Interviewer: The target is a DinB family protein from Bacillaceae, possibly a single domain of it: MTKTEIIQRYVRFNQWVQSLESLSDDEWLSPIKPGKWSIAEIIAHLTYWDRYFLKERYPKIKAGARLPRSIDVHVMNQRASLYAKNGVSKKEIIKEFLETRDLMIKAIHSRTEEELDATFYDRGYPDTLRKCLISFCEHDRHHKHQIEDSLQKTPEVEEMN

The starting design is a 63-residue minibinder: MSSSRRRLSPESRYDIRYFLRMFVTPSSFNRESDKRVDSDAELFAYLESADSDELLDVLDKAL

How does it sit on the target?

Designer: The structures and binding outcomes here are all computational estimates, and none has been measured. The binder's first helix lies along the target helix bearing S135, F136, E138 and H139. Its second helix meets target H74, its third faces target R69 and R123, and its fourth crosses target H142. The binder's tail ends among target H45, W49 and V73.

Interviewer: What does L59F do?

Designer: Binder L59, in the fourth helix, rests against target H142. The swap is predicted to impair binding severely. Phenylalanine still meets H142 and also reaches target H139, so lost contact isn't the explanation. The rigid ring may fit poorly beside these histidines.

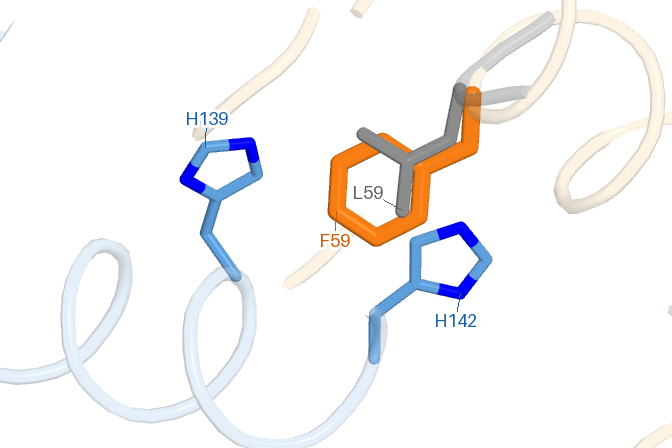
L59F beside target H139 and H142, with the old side chain gray, the new one orange and target residues blue. Throughout, dashed lines are the polar contacts of just the one model drawn; only those that persist from model to model count as bonds in the text.

Interviewer: And D60F, next door?

Designer: Binder D60 hydrogen-bonds to target H142 and Q146. Predicted binding is greatly impaired, and the variant can't be placed reliably on the target. A phenyl ring cannot accept those hydrogen bonds, which is a likely cause.

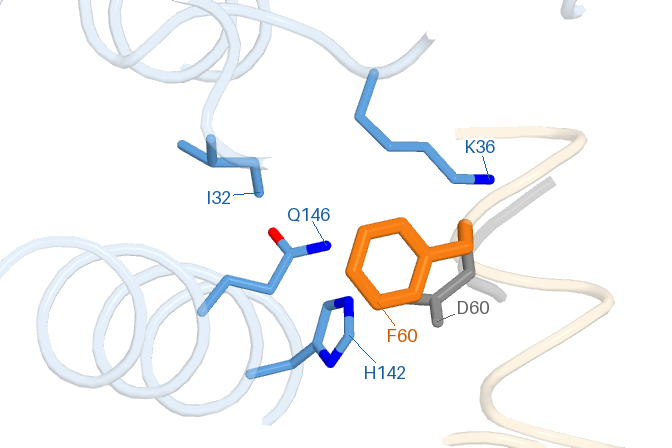
D60F with target I32, K36, H142 and Q146.

Interviewer: What about R6Y?

Designer: Binder R6, in the opening loop, lies against target H145 and hydrogen-bonds to it. Binding is predicted to stay about the same, so the starting design remains the current lead. Tyrosine finds no lasting contact, suggesting that the link to H145 is dispensable.

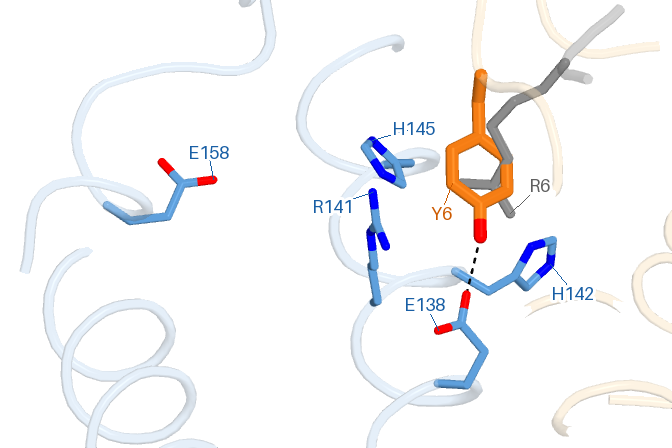
R6Y with target E138, R141, H142, H145 and E158.

Interviewer: How does F19N fare?

Designer: Binder F19 projects from the first helix onto target S135, F136 and H139. Asparagine is predicted to impair binding sharply, and no dependable bound arrangement emerges. A small polar amide probably can't replace the broad nonpolar face of the ring.

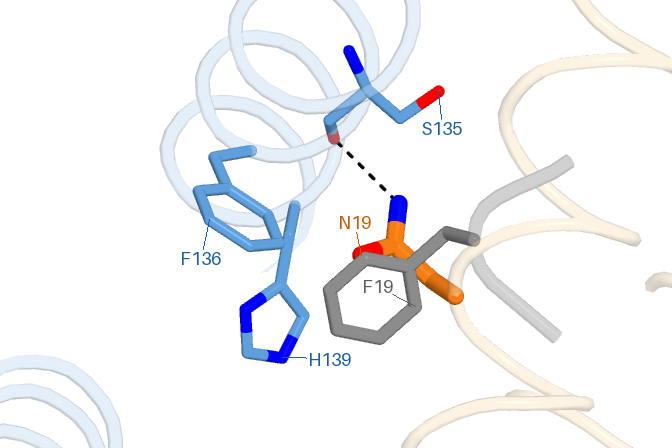
F19N with target S135, F136 and H139.

Interviewer: And S12K, in the same helix?

Designer: Binder S12 hydrogen-bonds to target E138. The prediction is a large loss of binding, with the binder's position left uncertain. Lysine might seem a natural partner for glutamate, but it is much longer than serine, and nearby target R141 could repel it.

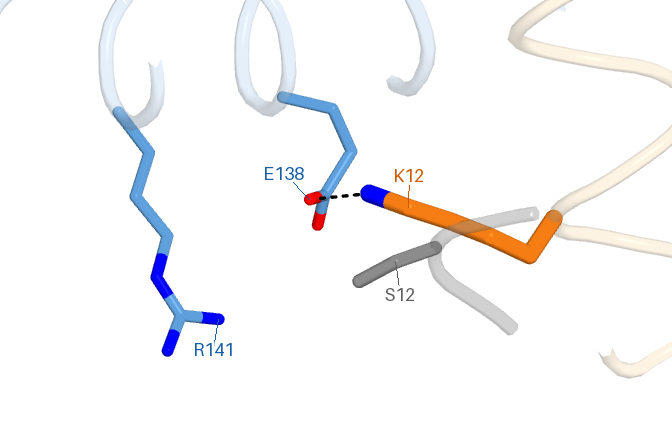
S12K with target E138 and R141.

Interviewer: What happens with F23M?

Designer: Binder F23, at the end of the first helix, contacts target W49, S70 and F136. Predicted binding hardly changes, and the swap isn't kept. Methionine touches only W49. Binder D40 also loses its salt bridge to target R69, and binder L63 its contact with W49. A flexible hydrophobic side chain seems sufficient here.

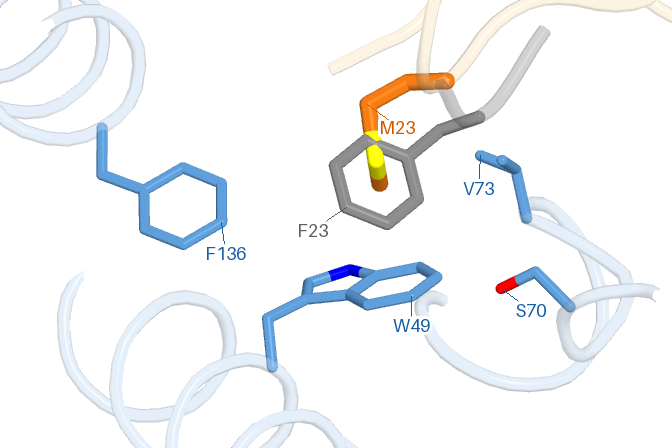
F23M among target W49, S70, V73 and F136.

Interviewer: What does R31K do in the second helix?

Designer: Binder R31 leans on target H74. The variant is expected to bind about as well as the current lead, which stays. Lysine only grazes H74. Elsewhere, binder S12 gains a hydrogen bond to target R141, while binder D60 trades its bond to target H142 for a salt bridge with target K36. Either long, positive side chain appears acceptable.

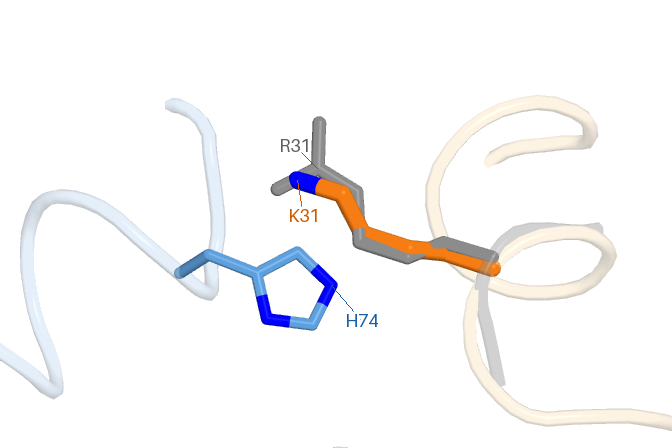
R31K beside target H74.

Interviewer: And S28K?

Designer: Binder S28, also in the second helix, just brushes target H74. Lysine here is predicted to impair binding heavily, and its contacts can't be assigned with confidence. So faint an original contact explains little, though there may be no room for a long, charged side chain.

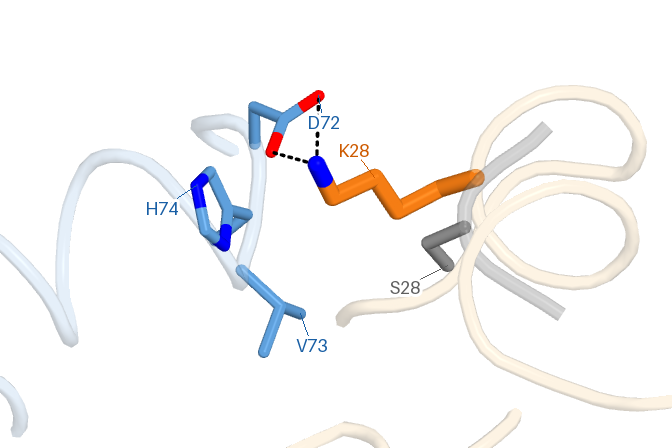
S28K with target D72, V73 and H74.

Interviewer: Back at position 19, what about F19K?

Designer: This again replaces the binder ring that covers target S135, F136 and H139. Modelled binding is badly impaired, with no trustworthy placement. Neither a short polar residue nor a long charged one substitutes, which points to a need for hydrophobic bulk.

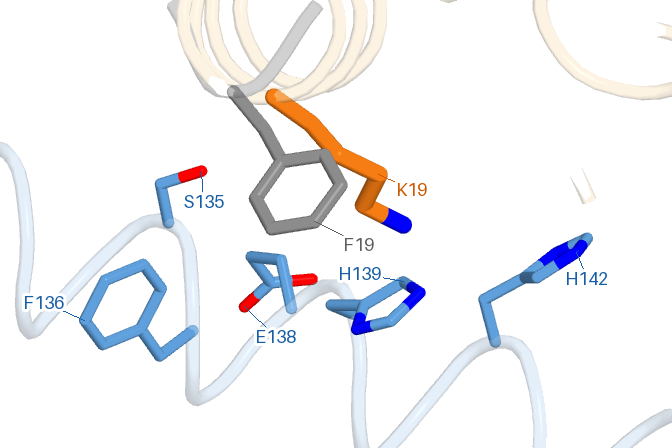
F19K with target S135, F136, E138, H139 and H142.

Interviewer: How does L43V compare?

Designer: Binder L43, in the third helix, makes only glancing contact with target R123. Predicted binding is essentially unchanged, so leucine stays. Valine has no consistent target partner. Binder R21 gains a hydrogen bond to target Y125 and binder D40 settles against R123, while binder R6 loses its bond to target H145 and binder F44 leaves Y125. These shifts may balance out.

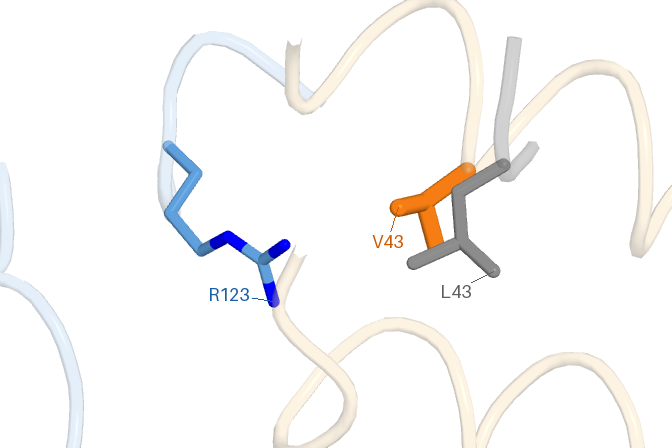
L43V near target R123.

Interviewer: What about L63A, at the tail?

Designer: Binder L63 nestles against target H45, W49 and V73, and its backbone hydrogen-bonds to target H45, H139 and H143. Alanine is predicted to impair binding. It touches H139 and keeps only the backbone bond to H143. A larger side chain probably both fills this pocket and holds the backbone near the histidines.

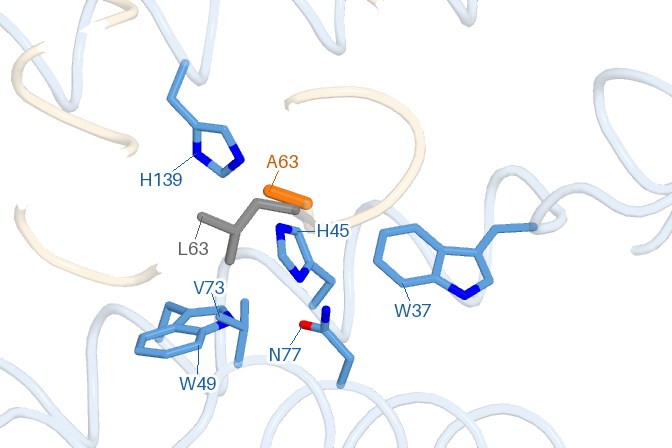
L63A among target W37, H45, W49, V73, N77 and H139.

Interviewer: And E32L?

Designer: Binder E32, in the second helix, sits against target H74. Computed binding falls steeply, and the variant has no well-defined position on the target. That contact alone doesn't explain the size of the loss, although this spot may need a polar or negative group.

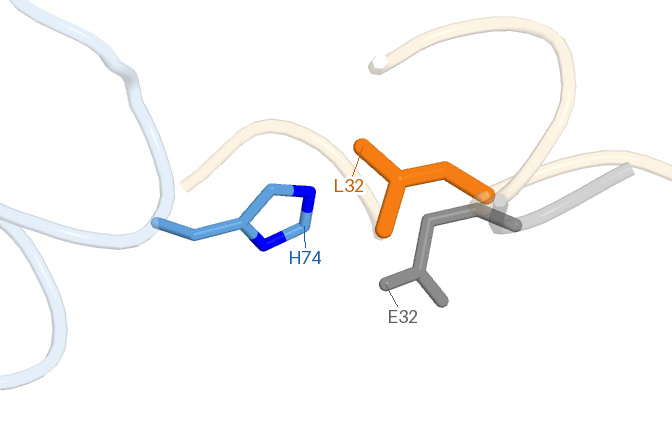
E32L laid onto the earlier design's pose, beside target H74.

Interviewer: What does L63M do?

Designer: It replaces the binder's terminal leucine, the one against target H45, W49 and V73. The swap is predicted to improve binding, and this variant becomes the current lead. Methionine preserves the leucine's packing and backbone bonds while also pressing on target H139. Its longer, flexible chain plausibly fills space that leucine fills less well and alanine leaves empty. Binder S12 also gains a bond to target R141, and binder D60 exchanges its bond to target H142 for a salt bridge with target K36, but those same shifts bring no predicted gain with R31K.

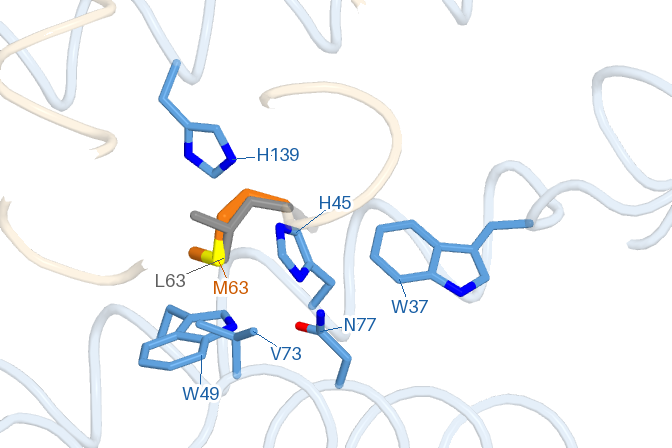
L63M among target W37, H45, W49, V73, N77 and H139.

Interviewer: With M63 in place, how does L56H fare?

Designer: Binder L56, in the fourth helix, only skims target H142. Histidine is predicted to impair binding strongly, though it skims H142 in the same way. Farther off, binder S12 loses its bond to target R141, binder Y18 loses a bond to target D127 and contact with target C132, and binder D40 gains packing against target R123. The leucine may support the binder's own fold, but the local contacts don't settle that.

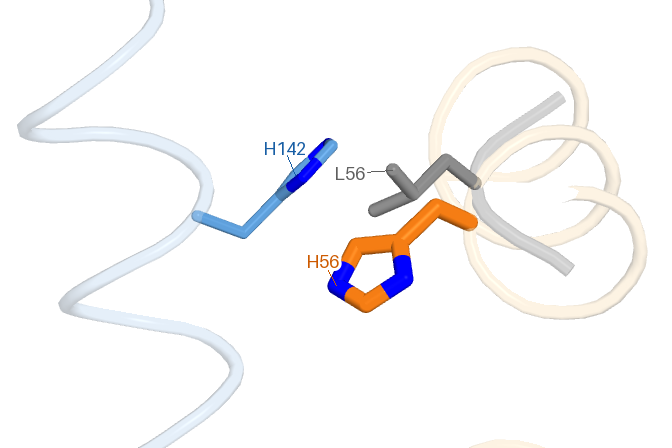
L56H near target H142.

Interviewer: And D40E?

Designer: Binder D40, in the third helix, forms salt bridges with target R69 and R123. Predicted binding is severely impaired, and no reliable complex emerges. The charge is the same, so glutamate's extra carbon may misplace the carboxylate or disturb the binder's local structure.

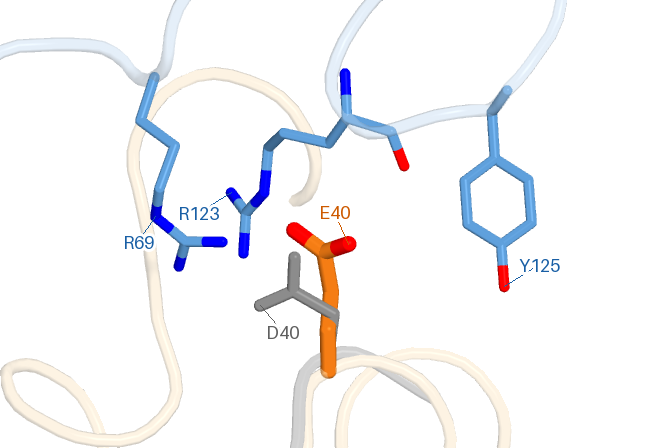
D40E laid onto the earlier design's pose, with target R69, R123 and Y125.

Interviewer: What about R21E?

Designer: Binder R21, in the first helix, hydrogen-bonds through its backbone to target R123. Reversing its charge is predicted to impair binding. That bond survives, but binder V24 loses its own backbone bond to R123, binder F44 comes away from R123, and binder Y18 from target C132. The arginine may help organize its neighbours.

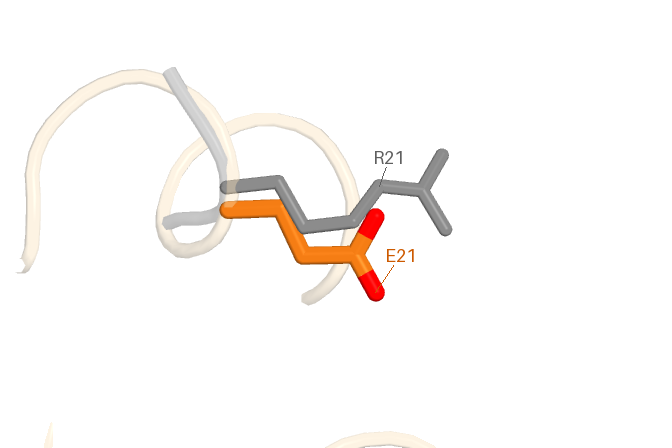
R21E, with no target residue close enough to be drawn.

Interviewer: How does L59I do?

Designer: This returns to the binder leucine on target H142. Isoleucine impairs predicted binding, so the current lead stands. Like phenylalanine, it touches both target H139 and H142 without benefit. The position seems to prefer leucine's shape, and isoleucine's branching near the backbone is also less suited to a helix.

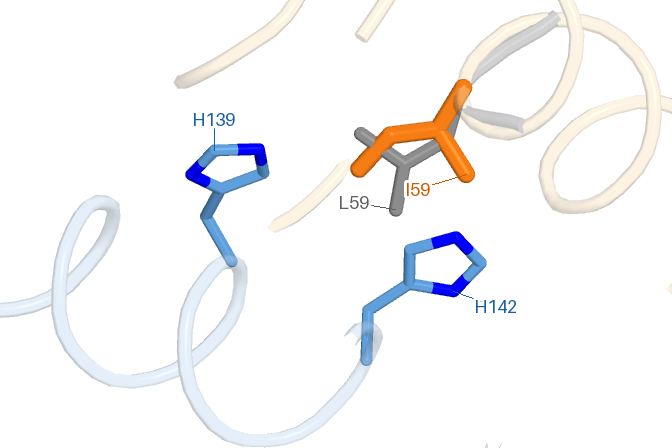
L59I beside target H139 and H142.

Interviewer: And Y18V?

Designer: In the current lead, binder Y18, in the first helix, hydrogen-bonds to target D127 and lies against D127, K131, C132 and S135. Valine is predicted to improve binding, and it joins M63 in the current lead. It contacts just K131 and S135, while binder D40 gains packing against target R123. Fewer local contacts don't explain a gain, but removing the bulky ring might let the helix seat more comfortably.

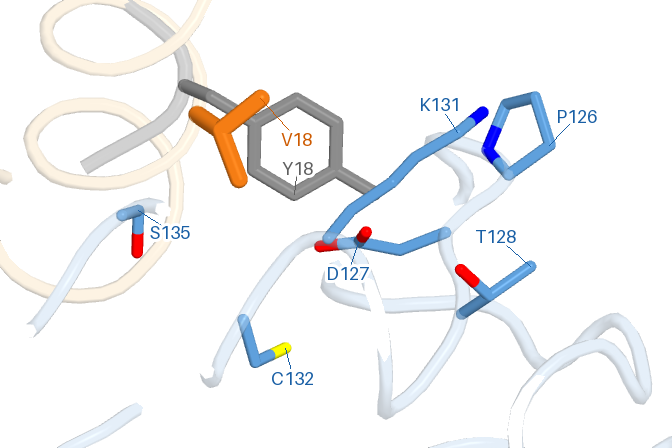
Y18V with target P126, D127, T128, K131, C132 and S135.

Interviewer: What does S12E do on that background?

Designer: Binder S12 still hydrogen-bonds to target E138. Glutamate is predicted to impair binding greatly and isn't kept. The binder's placement becomes uncertain. Repulsion from E138 is plausible, but since lysine also fares badly, the shared problem may be length, or charge of either sign between target E138 and R141.

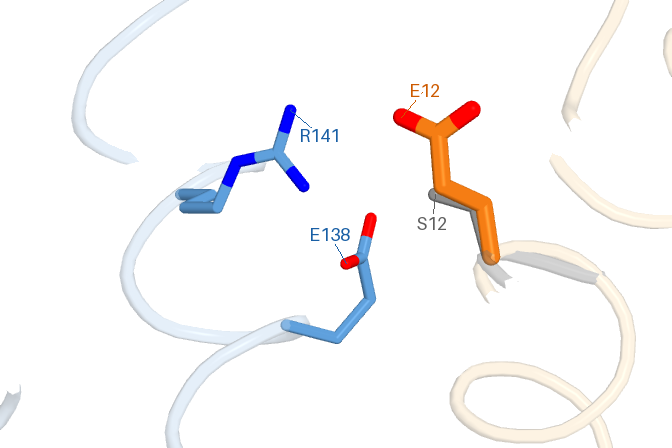
S12E laid onto the earlier design's pose, with target E138 and R141.

Interviewer: Which design comes out best overall?

Designer: The one carrying Y18V+L63M. It is predicted to bind far better than the start, and its interface is modelled with confidence. Its sequence is: MSSSRRRLSPESRYDIRVFLRMFVTPSSFNRESDKRVDSDAELFAYLESADSDELLDVLDKAM

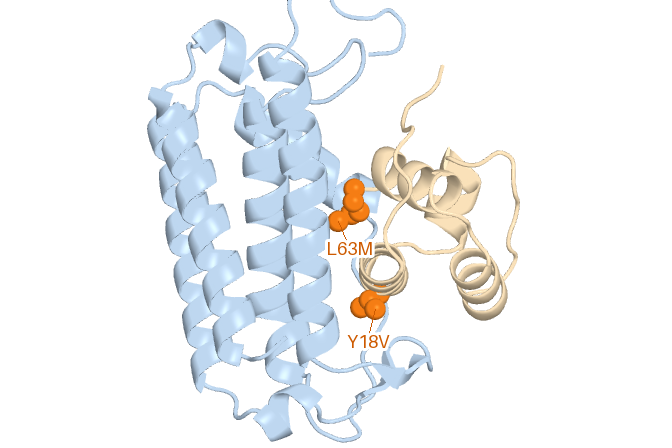
The whole final complex, with the target pale blue, the binder pale orange and the Y18V+L63M side chains as orange spheres.

Interviewer: So what does this target want from a binder?

Designer: The predictions favor a first helix with a small polar serine at 12 facing target E138, a compact valine at 18 against target K131 and S135, and phenylalanine at 19 over target S135, F136 and H139. Binder M22 and F23 extend that hydrophobic patch, although 22 is untested and 23 also accepts methionine.

At the other end, they favor leucine at 59 on target H142, aspartate at 60 bonding to target Q146, and a long, flexible methionine at 63, with its backbone bonded to target H45, H139 and H143. In between, they prefer glutamate at 32 by target H74, aspartate at 40 paired with target R123, and arginine over glutamate at 21.

Binder positions 6, 31 and 43 tolerate the swaps tried. The predictions disfavor long charged residues at 12, polar ones at 19, a ring or altered branching at 59, and a tiny side chain at 63. They also argue for keeping binder S28 and L56, which appear to matter despite scarcely reaching the target.